Client: The target is a bacterial virulence factor domain-containing protein, or possibly one domain of it: MADLTIVYWRDIPAQVIVGKGRRGAKMPLPERFEQAIDRAAMKVGASDTDAYLAEWRKVAEGTVEGDPMEAAKAAAERIDAEFTPERIKTLIANDGWASAPE

The starting binder is a nanobody: DVQLVESGGGLVQAGGSLRLSCAASGFIFSSYVMYWGRQAPGKGREWVSDISAKGDTIYYASSVKGRFTISRDNAKNTLYLQMNNLKPEDTALYYCVKTLRSLDFRYLVWGQGTQVTVSS

Predicted complex (target, then binder):
């Protein structure tokens, strides 16, 4: 069993990580996710500054079995399906957040 | 080695037009999504438009949609922004932007910018 970690910028996912260290597997999401992050970051004035880097976060989302690269690919496919184009549009409209800020 | 050099800015009256160019070098231009961004005096940076690597998917900020047209020539490693019906609020330093990935995170690489000034 290996840890499943998702890398987000705010609430927009960008990468899947299965396992740790050199034996771990990393799988980037399709480019539309990073494009969404880029637009939200520019829209709210964030860029390659400290504020932009501070919004990146790693979130533990359980464990997975099997080959780390295959598990990472499968998780990336699930996330791609969950984050429909409509959901991504909503995230961008909310400045990268799943919920409107209070 | 990455270089993004914007040109084509200048002073125009409201309602006028300008065409910006960005000469790109030091990377495989045709493999990257390219962006235009801008920064008005005393304001933060703002996304303007982007275009897919092949040029077939294009997006605009609502403030410029219908007036600005992004395009690219992958054979010439050049990005363009045609700006029509310019307004004083379009006054800004305009930047060509690409991505660069470092380790687990991505960065935005900005050019030097070209000044656009729209007088009323």
């Amino acid at each position: 069993m290996a840890d499943l970690t998702i890398v987000y910028w705010r609430d927009i996912p960008a990468q899947v990580i299965v396992g740790k260290g050199r034996r771990g597997a990393k799988m980037p999401l399709p480019e539309r996710f990073e494009q969404a992050i880029d637009r939200a970051a520019m829209k709210v004035g964030a860029s390659d500054t400290d504020a932009y880097l501070a919004e990146w976060r790693k979130v533990a989302e359980g464990t997975v079995e099997g080959d780390p690269m295959e598990a990472a690919k499968a998780a990336a496919e699930r996330i791609d399906a969950e984050f429909t184009p409509e959901r991504i549009k909503t995230l961008i409209a909310n400045d990268g957040w799943a919920s409107a800020p209070e | 080695d990455v270089q993004l050099v914007e040109s084509g800015g200048g002073l125009v009256q409201a309602g006028g037009s300008l065409r910006l160019s960005c000469a790109a070098s030091g990377f495989i231009f045709s493999s990257y999504v390219m962006y235009w961004g801008r920064q008005a005096p005393g304001k933060g940076r703002e996304w303007v438009s982007d275009i897919s690597a092949k040029g077939d998917t294009i997006y605009y900020a609502s403030s410029v949609k219908g007036r600005f047209t992004i395009s690219r020539d992958n054979a010439k490693n050049t990005l363009y922004l045609q700006m029509n019906n310019l307004k004083p609020e379009d006054t800004a330093l305009y930047y060509c932007v690409k991505t660069l990935r470092s380790l687990d995170f991505r960065y935005l690489v900005w050019g030097q910018g070209t000044q656009v000034t729209v007088s009323s």

What does the site look like?

Consultant: It combines a helical surface, including target Glu31, Glu34, Gln35, Asp38, Arg39, Met42, Tyr52 and Leu53, with strand residues such as Val7, Gln15, Ile17, Trp56 and Lys58. Numbering is sequential along each chain, with no antibody scheme. The structures and binding changes are all model predictions, so experiments might disagree.

Client: What happens in the first round, with p.Phe105Asp in CDR3?

Consultant: The starting binder has no reliable placement, so Phe105 has no assignable partners. Computed binding goes down. The pose stays uncertain and offers no explanation. The start remains the baseline, the best design so far, and only edits that improve on the baseline carry forward.

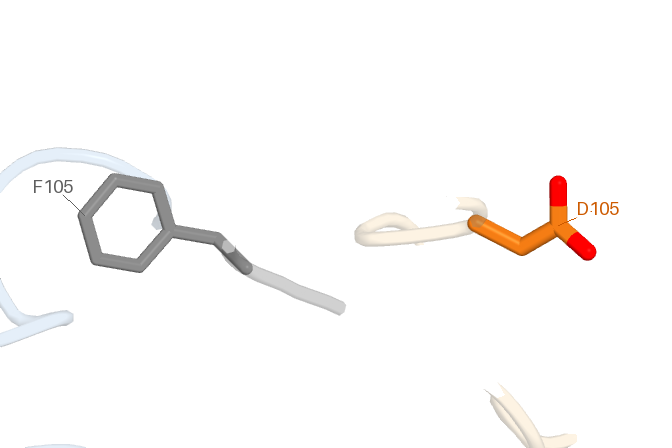
Close-up of p.Phe105Asp with the old binder laid onto the new pose: old side chain gray, new orange, and target residues, blue elsewhere, too distant to draw. These views use one predicted model apiece and draw its polar contacts as dashes; the discussion ignores those that don't recur across predictions.

Client: And p.Val97Tyr, also in CDR3?

Consultant: Val97's partners are equally uncertain. The edit lowers computed binding, and without a dependable pose I cannot say why.

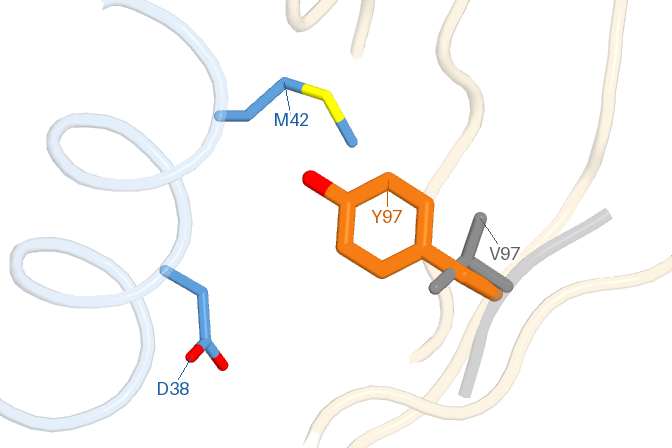
The edit p.Val97Tyr beside target Asp38 and Met42.

Client: What about p.Arg101Leu in that loop?

Consultant: Arg101 cannot be placed reliably either. Computed binding stays about level. The leucine finds no lasting hold on the target, so we keep arginine.

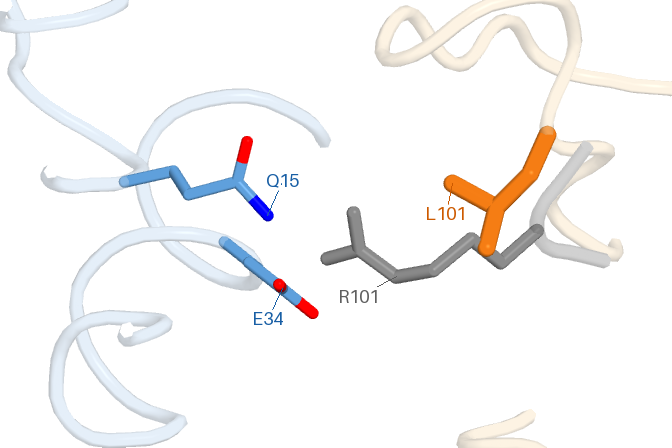
The edit p.Arg101Leu with target Gln15 and Glu34.

Client: How does p.Thr57Leu in CDR2 fare?

Consultant: Thr57 likewise has no trustworthy contacts. Computed binding goes up, making this the baseline. Leu57 forms a backbone hydrogen bond with target Gln35. Threonine has the same backbone, so leucine may help indirectly, by settling the loop against the helix.

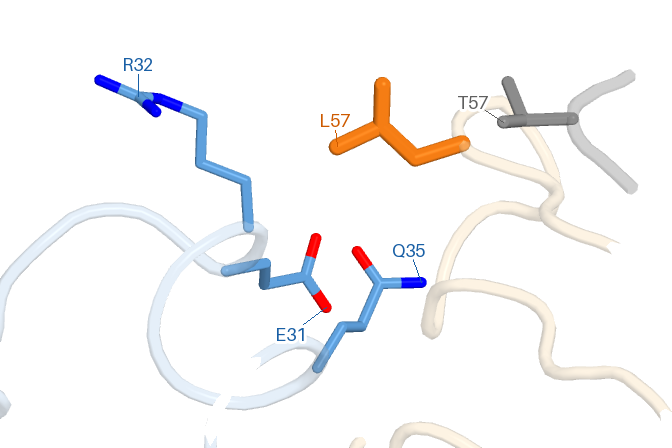
The edit p.Thr57Leu near target Glu31, Arg32 and Gln35.

Client: What does p.Asp50Gln in CDR2 do?

Consultant: Asp50 rests against target Gln35, hydrogen-bonds to it and forms a salt bridge with target Arg39. Computed binding hardly moves. Glutamine keeps the hydrogen bond but loses the bridge. Binder Arg106, Leu108 and Trp110 gain contacts while Val33 loses some, so the changes may cancel.

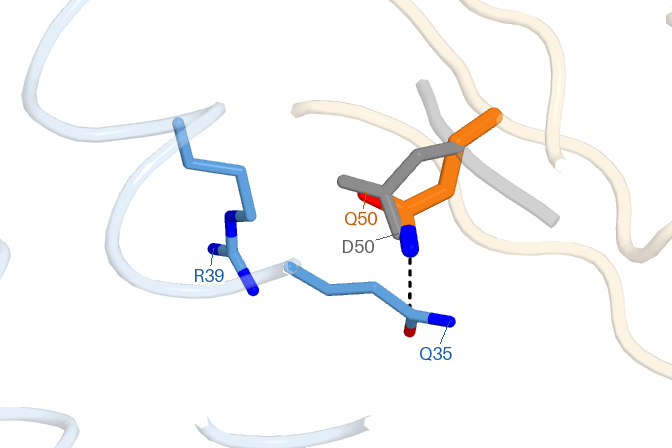
The edit p.Asp50Gln with target Gln35 and Arg39.

Client: And p.Tyr35Arg in CDR1?

Consultant: Binder Tyr35 hydrogen-bonds to target Asp38 and lies against both Asp38 and Met42. Computed binding drops sharply, and the pose becomes unreliable. Arginine might seem a natural partner for aspartate, but a flexible, charged chain probably replaces the ring poorly beside methionine.

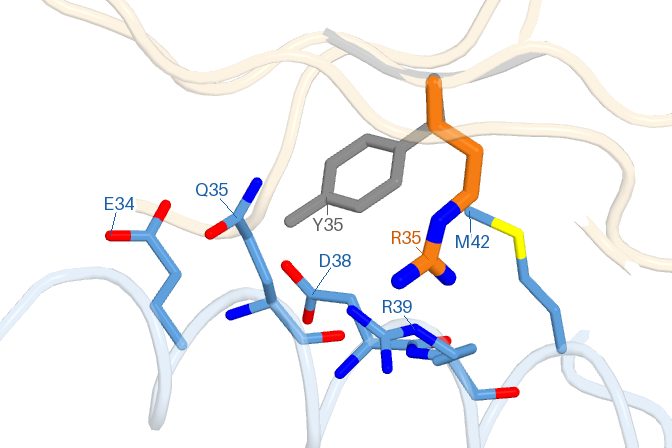
The p.Tyr35Arg variant laid onto the earlier pose, with target residues including Asp38 and Met42.

Client: What about p.Tyr35Thr instead?

Consultant: It replaces the same ring at target Asp38 and Met42. Computed binding goes down, again leaving no dependable placement. Threonine is probably too short to span those partners.

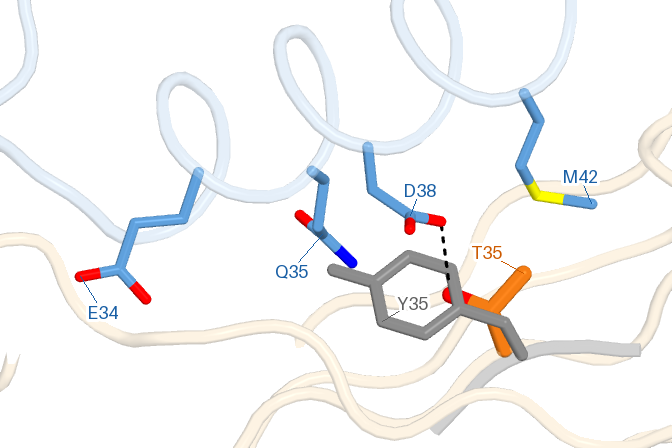
The edit p.Tyr35Thr with target Glu34, Gln35, Asp38 and Met42.

Client: How about p.Leu103Ile in CDR3?

Consultant: Leu103 only grazes target Gln15 and Lys26. Computed binding is essentially unchanged. Isoleucine makes no persistent contact, suggesting that this side chain contributes little.

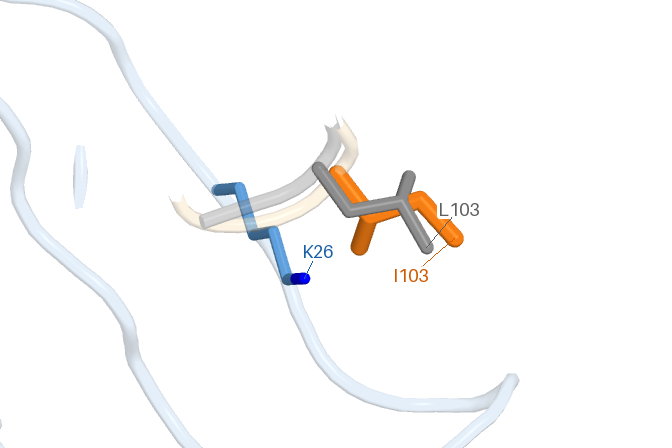
The edit p.Leu103Ile near target Lys26.

Client: And next door, p.Ser102Leu?

Consultant: Ser102 has no consistent partner. Computed binding rises, and Leu102 joins the baseline. It meets target Leu53, while binder Phe105 trades Leu53 for target Val7 and Lys58, and binder Asp104 gains a hydrogen bond to target Gln15. The hydrophobic contact, the rearranged loop or both could be responsible.

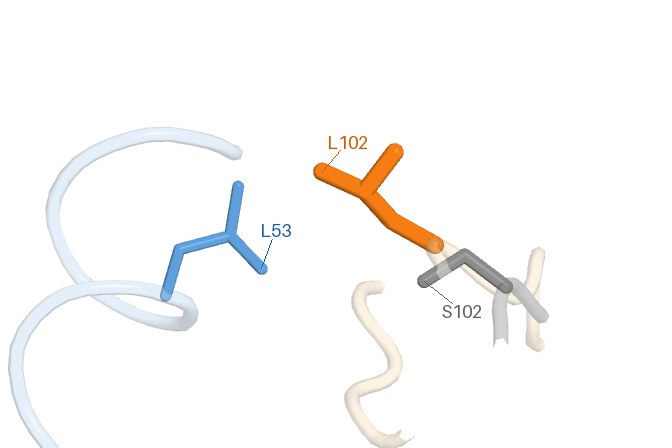
The edit p.Ser102Leu beside target Leu53.

Client: What comes of p.Ala53Ser in CDR2?

Consultant: Binder Ala53 has a backbone hydrogen bond with target Glu31. This round sends computed binding up strongly, so serine carries forward. It keeps that bond and adds one through its hydroxyl, a good donor for a carboxylate. Binder Asp56 also no longer sits close to Glu31, so reduced charge repulsion may contribute.

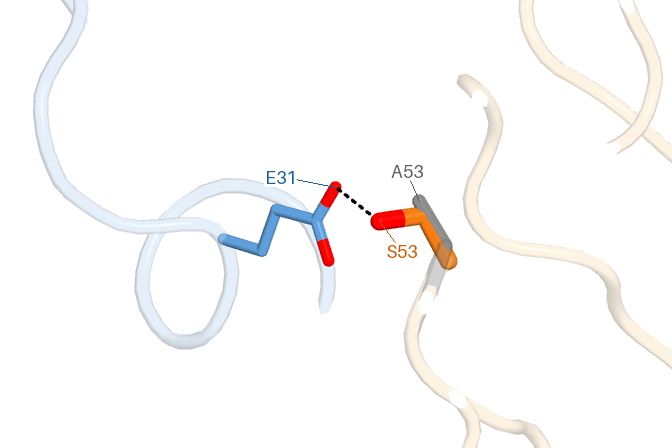
The edit p.Ala53Ser beside target Glu31.

Client: What about p.Tyr107Gly in CDR3?

Consultant: Tyr107 nestles against target Thr49, Tyr52 and Leu53. Computed binding falls steeply. Glycine merely brushes Tyr52, and binder Leu102 and Asp104 lose contacts too. Removing the ring probably both strips away packing and loosens the loop.

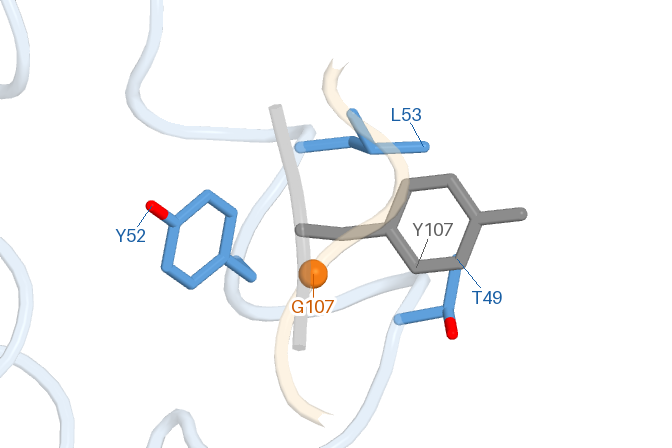
The edit p.Tyr107Gly with target Thr49, Tyr52 and Leu53.

Client: Back in CDR1, how does p.Tyr35Asn do?

Consultant: The baseline's tyrosine still bonds to target Asp38 and covers it and Met42. Computed binding declines. Asparagine retains only the Met42 contact. As with arginine and threonine, a polar group seems insufficient without the ring's reach and shape.

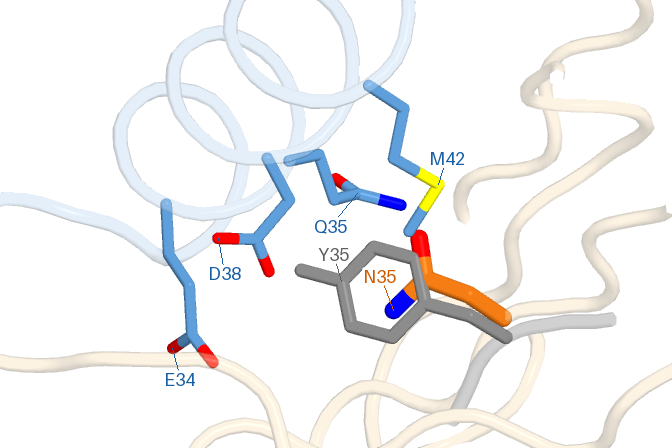
The edit p.Tyr35Asn with target Glu34, Gln35, Asp38 and Met42.

Client: And p.Ser53Met in CDR2?

Consultant: Ser53 holds target Glu31 through both backbone and hydroxyl. There is a large fall in computed binding. Methionine keeps the backbone bond and leans on Glu31, while binder Asp104 loses target Ile17. A bulky nonpolar chain is probably a poor substitute for a small donor beside that charge.

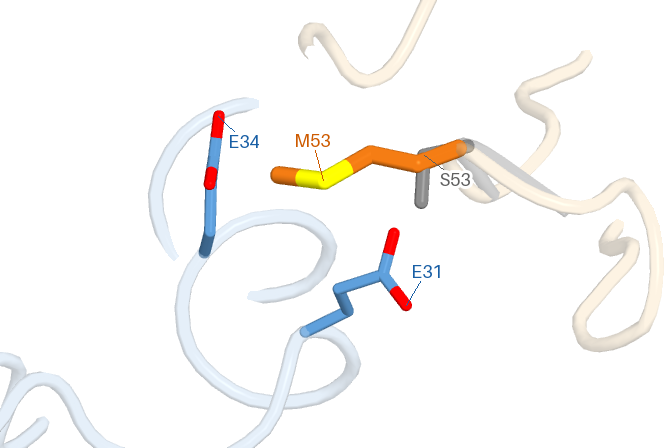
The edit p.Ser53Met with target Glu31 and Glu34.

Client: What does p.Leu108Trp in CDR3 do?

Consultant: Leu108 sits among target Asp38, Met42, Ser47 and Tyr52. Computed binding goes down. Tryptophan touches the same residues, but binder Leu102 loses target Leu53, and binder Asp104 loses target Gln15 and Ile17. The extra bulk may displace the rest of the loop.

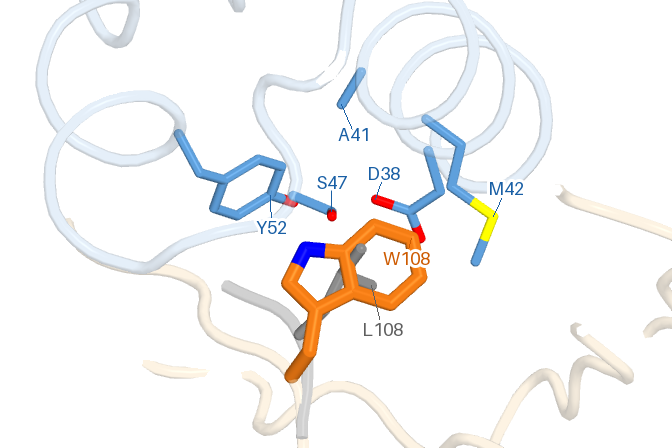
The edit p.Leu108Trp among target Asp38, Ala41, Met42, Ser47 and Tyr52.

Client: How about p.Arg106His in the same loop?

Consultant: Arg106 lies along target Glu34 and Trp56, with a backbone hydrogen bond to Trp56. Computed binding goes up, and histidine enters the baseline. It preserves the Trp56 interactions, presses against target Tyr52, and hydrogen-bonds to target Asp38 and Tyr52. That compact polar ring apparently outweighs losses elsewhere: binder Val33 leaves target Glu34, Leu102 leaves target Leu53, and Asp104 loses a hydrogen bond to target Gln15.

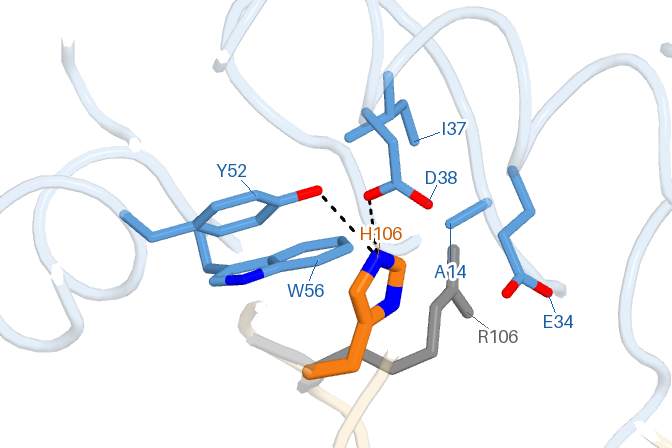
The edit p.Arg106His with target residues including Glu34, Asp38, Tyr52 and Trp56.

Client: And p.His106Asp at that position?

Consultant: His106 links target Asp38, Tyr52 and Trp56. Computed binding plunges. Aspartate loses those links and brings negative charge near target Glu34, which likely repels it. A new salt bridge from binder Arg101 to Glu34 does not make up the difference.

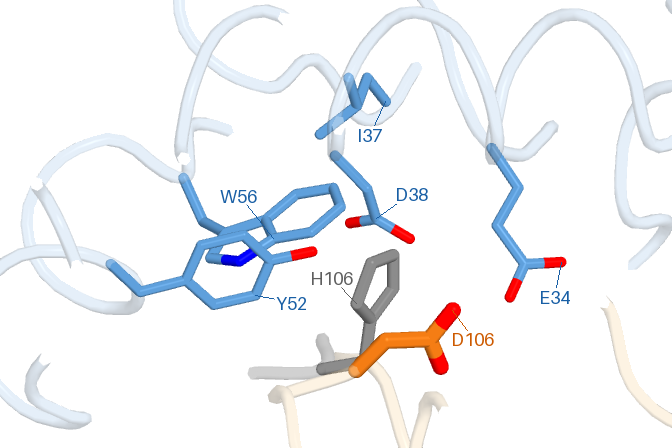
The edit p.His106Asp with target Glu34, Ile37, Asp38, Tyr52 and Trp56.

Client: What happens with p.Tyr59Asp in CDR2?

Consultant: Tyr59 rests on target Gln35 and Arg39. Computed binding holds roughly steady, so tyrosine stays. Aspartate still touches Arg39 and forms a salt bridge with it, but the Gln35 contact disappears and binder Leu57 leaves target Arg32. Charge pairing seems only to offset the lost packing.

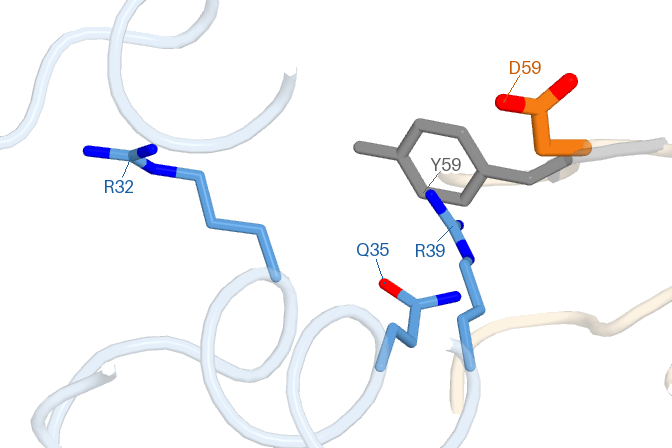
The edit p.Tyr59Asp with target Arg32, Gln35 and Arg39.

Client: What about p.Leu108Trp now that the baseline has His106?

Consultant: Here Leu108 touches target Asp38, Met42 and Tyr52. Computed binding goes down by a wide margin. Tryptophan adds target Ala41 and Ser47 to those partners, yet binder Thr99 loses packing with target Glu34, as does binder Asp104 with target Ile17 and Lys58. Again, the larger ring appears to fit at the loop's expense.

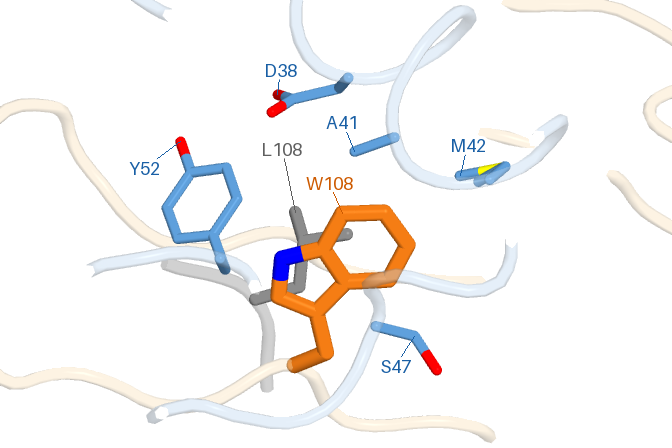
The edit p.Leu108Trp in the His106 binder, with target Asp38, Ala41, Met42, Ser47 and Tyr52.

Client: Which design comes out best overall?

Consultant: The one combining p.Ala53Ser, p.Thr57Leu, p.Ser102Leu and p.Arg106His. Its computed binding is far above the start's, and its interface is confidently predicted. Its sequence is: DVQLVESGGGLVQAGGSLRLSCAASGFIFSSYVMYWGRQAPGKGREWVSDISSKGDLIYYASSVKGRFTISRDNAKNTLYLQMNNLKPEDTALYYCVKTLRLLDFHYLVWGQGTQVTVSS

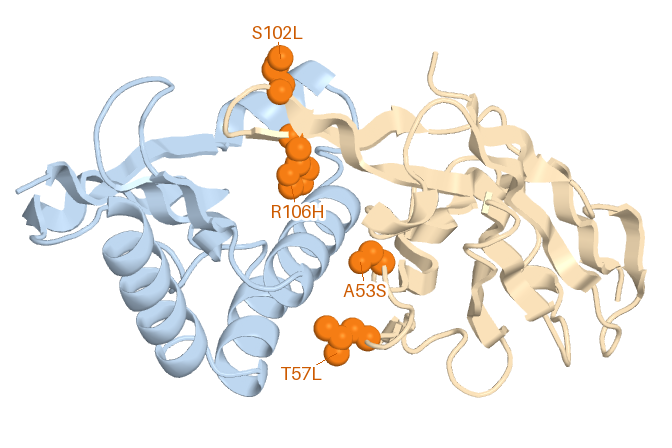
The whole final complex, target pale blue and binder pale orange, with side chains that differ from the start as orange spheres.

Client: So what does this target want from a binder?

Consultant: The predictions favor well-fitted hydrogen-bond donors facing the target's acidic helix: a small hydroxyl at binder position 53 for Glu31, and tyrosine at 35 and histidine at 106 for Asp38. Beside them, they favor an aromatic ring at binder 107 against target Thr49, Tyr52 and Leu53, and a medium-sized hydrophobic chain at 108 against target Met42 and Tyr52.

Leucine is also favored at binder 57 and 102, although Leu102's direct contact does not persist. In the final model, binder Asp104 pairs with target Lys26 and Lys58, Phe105 lies on the target's strands, and Val97 and framework Trp47 and Trp110 surround target Met42. Binder positions 50, 59, 101 and 103 tolerate the substitutions tried without benefiting.

The predictions argue against losing the rings at binder 35 or 107, putting aspartate at 105 or 106, and adding large side chains at 53, 97 or 108. They favor new contacts that leave the rest of CDR3 largely seated on the target.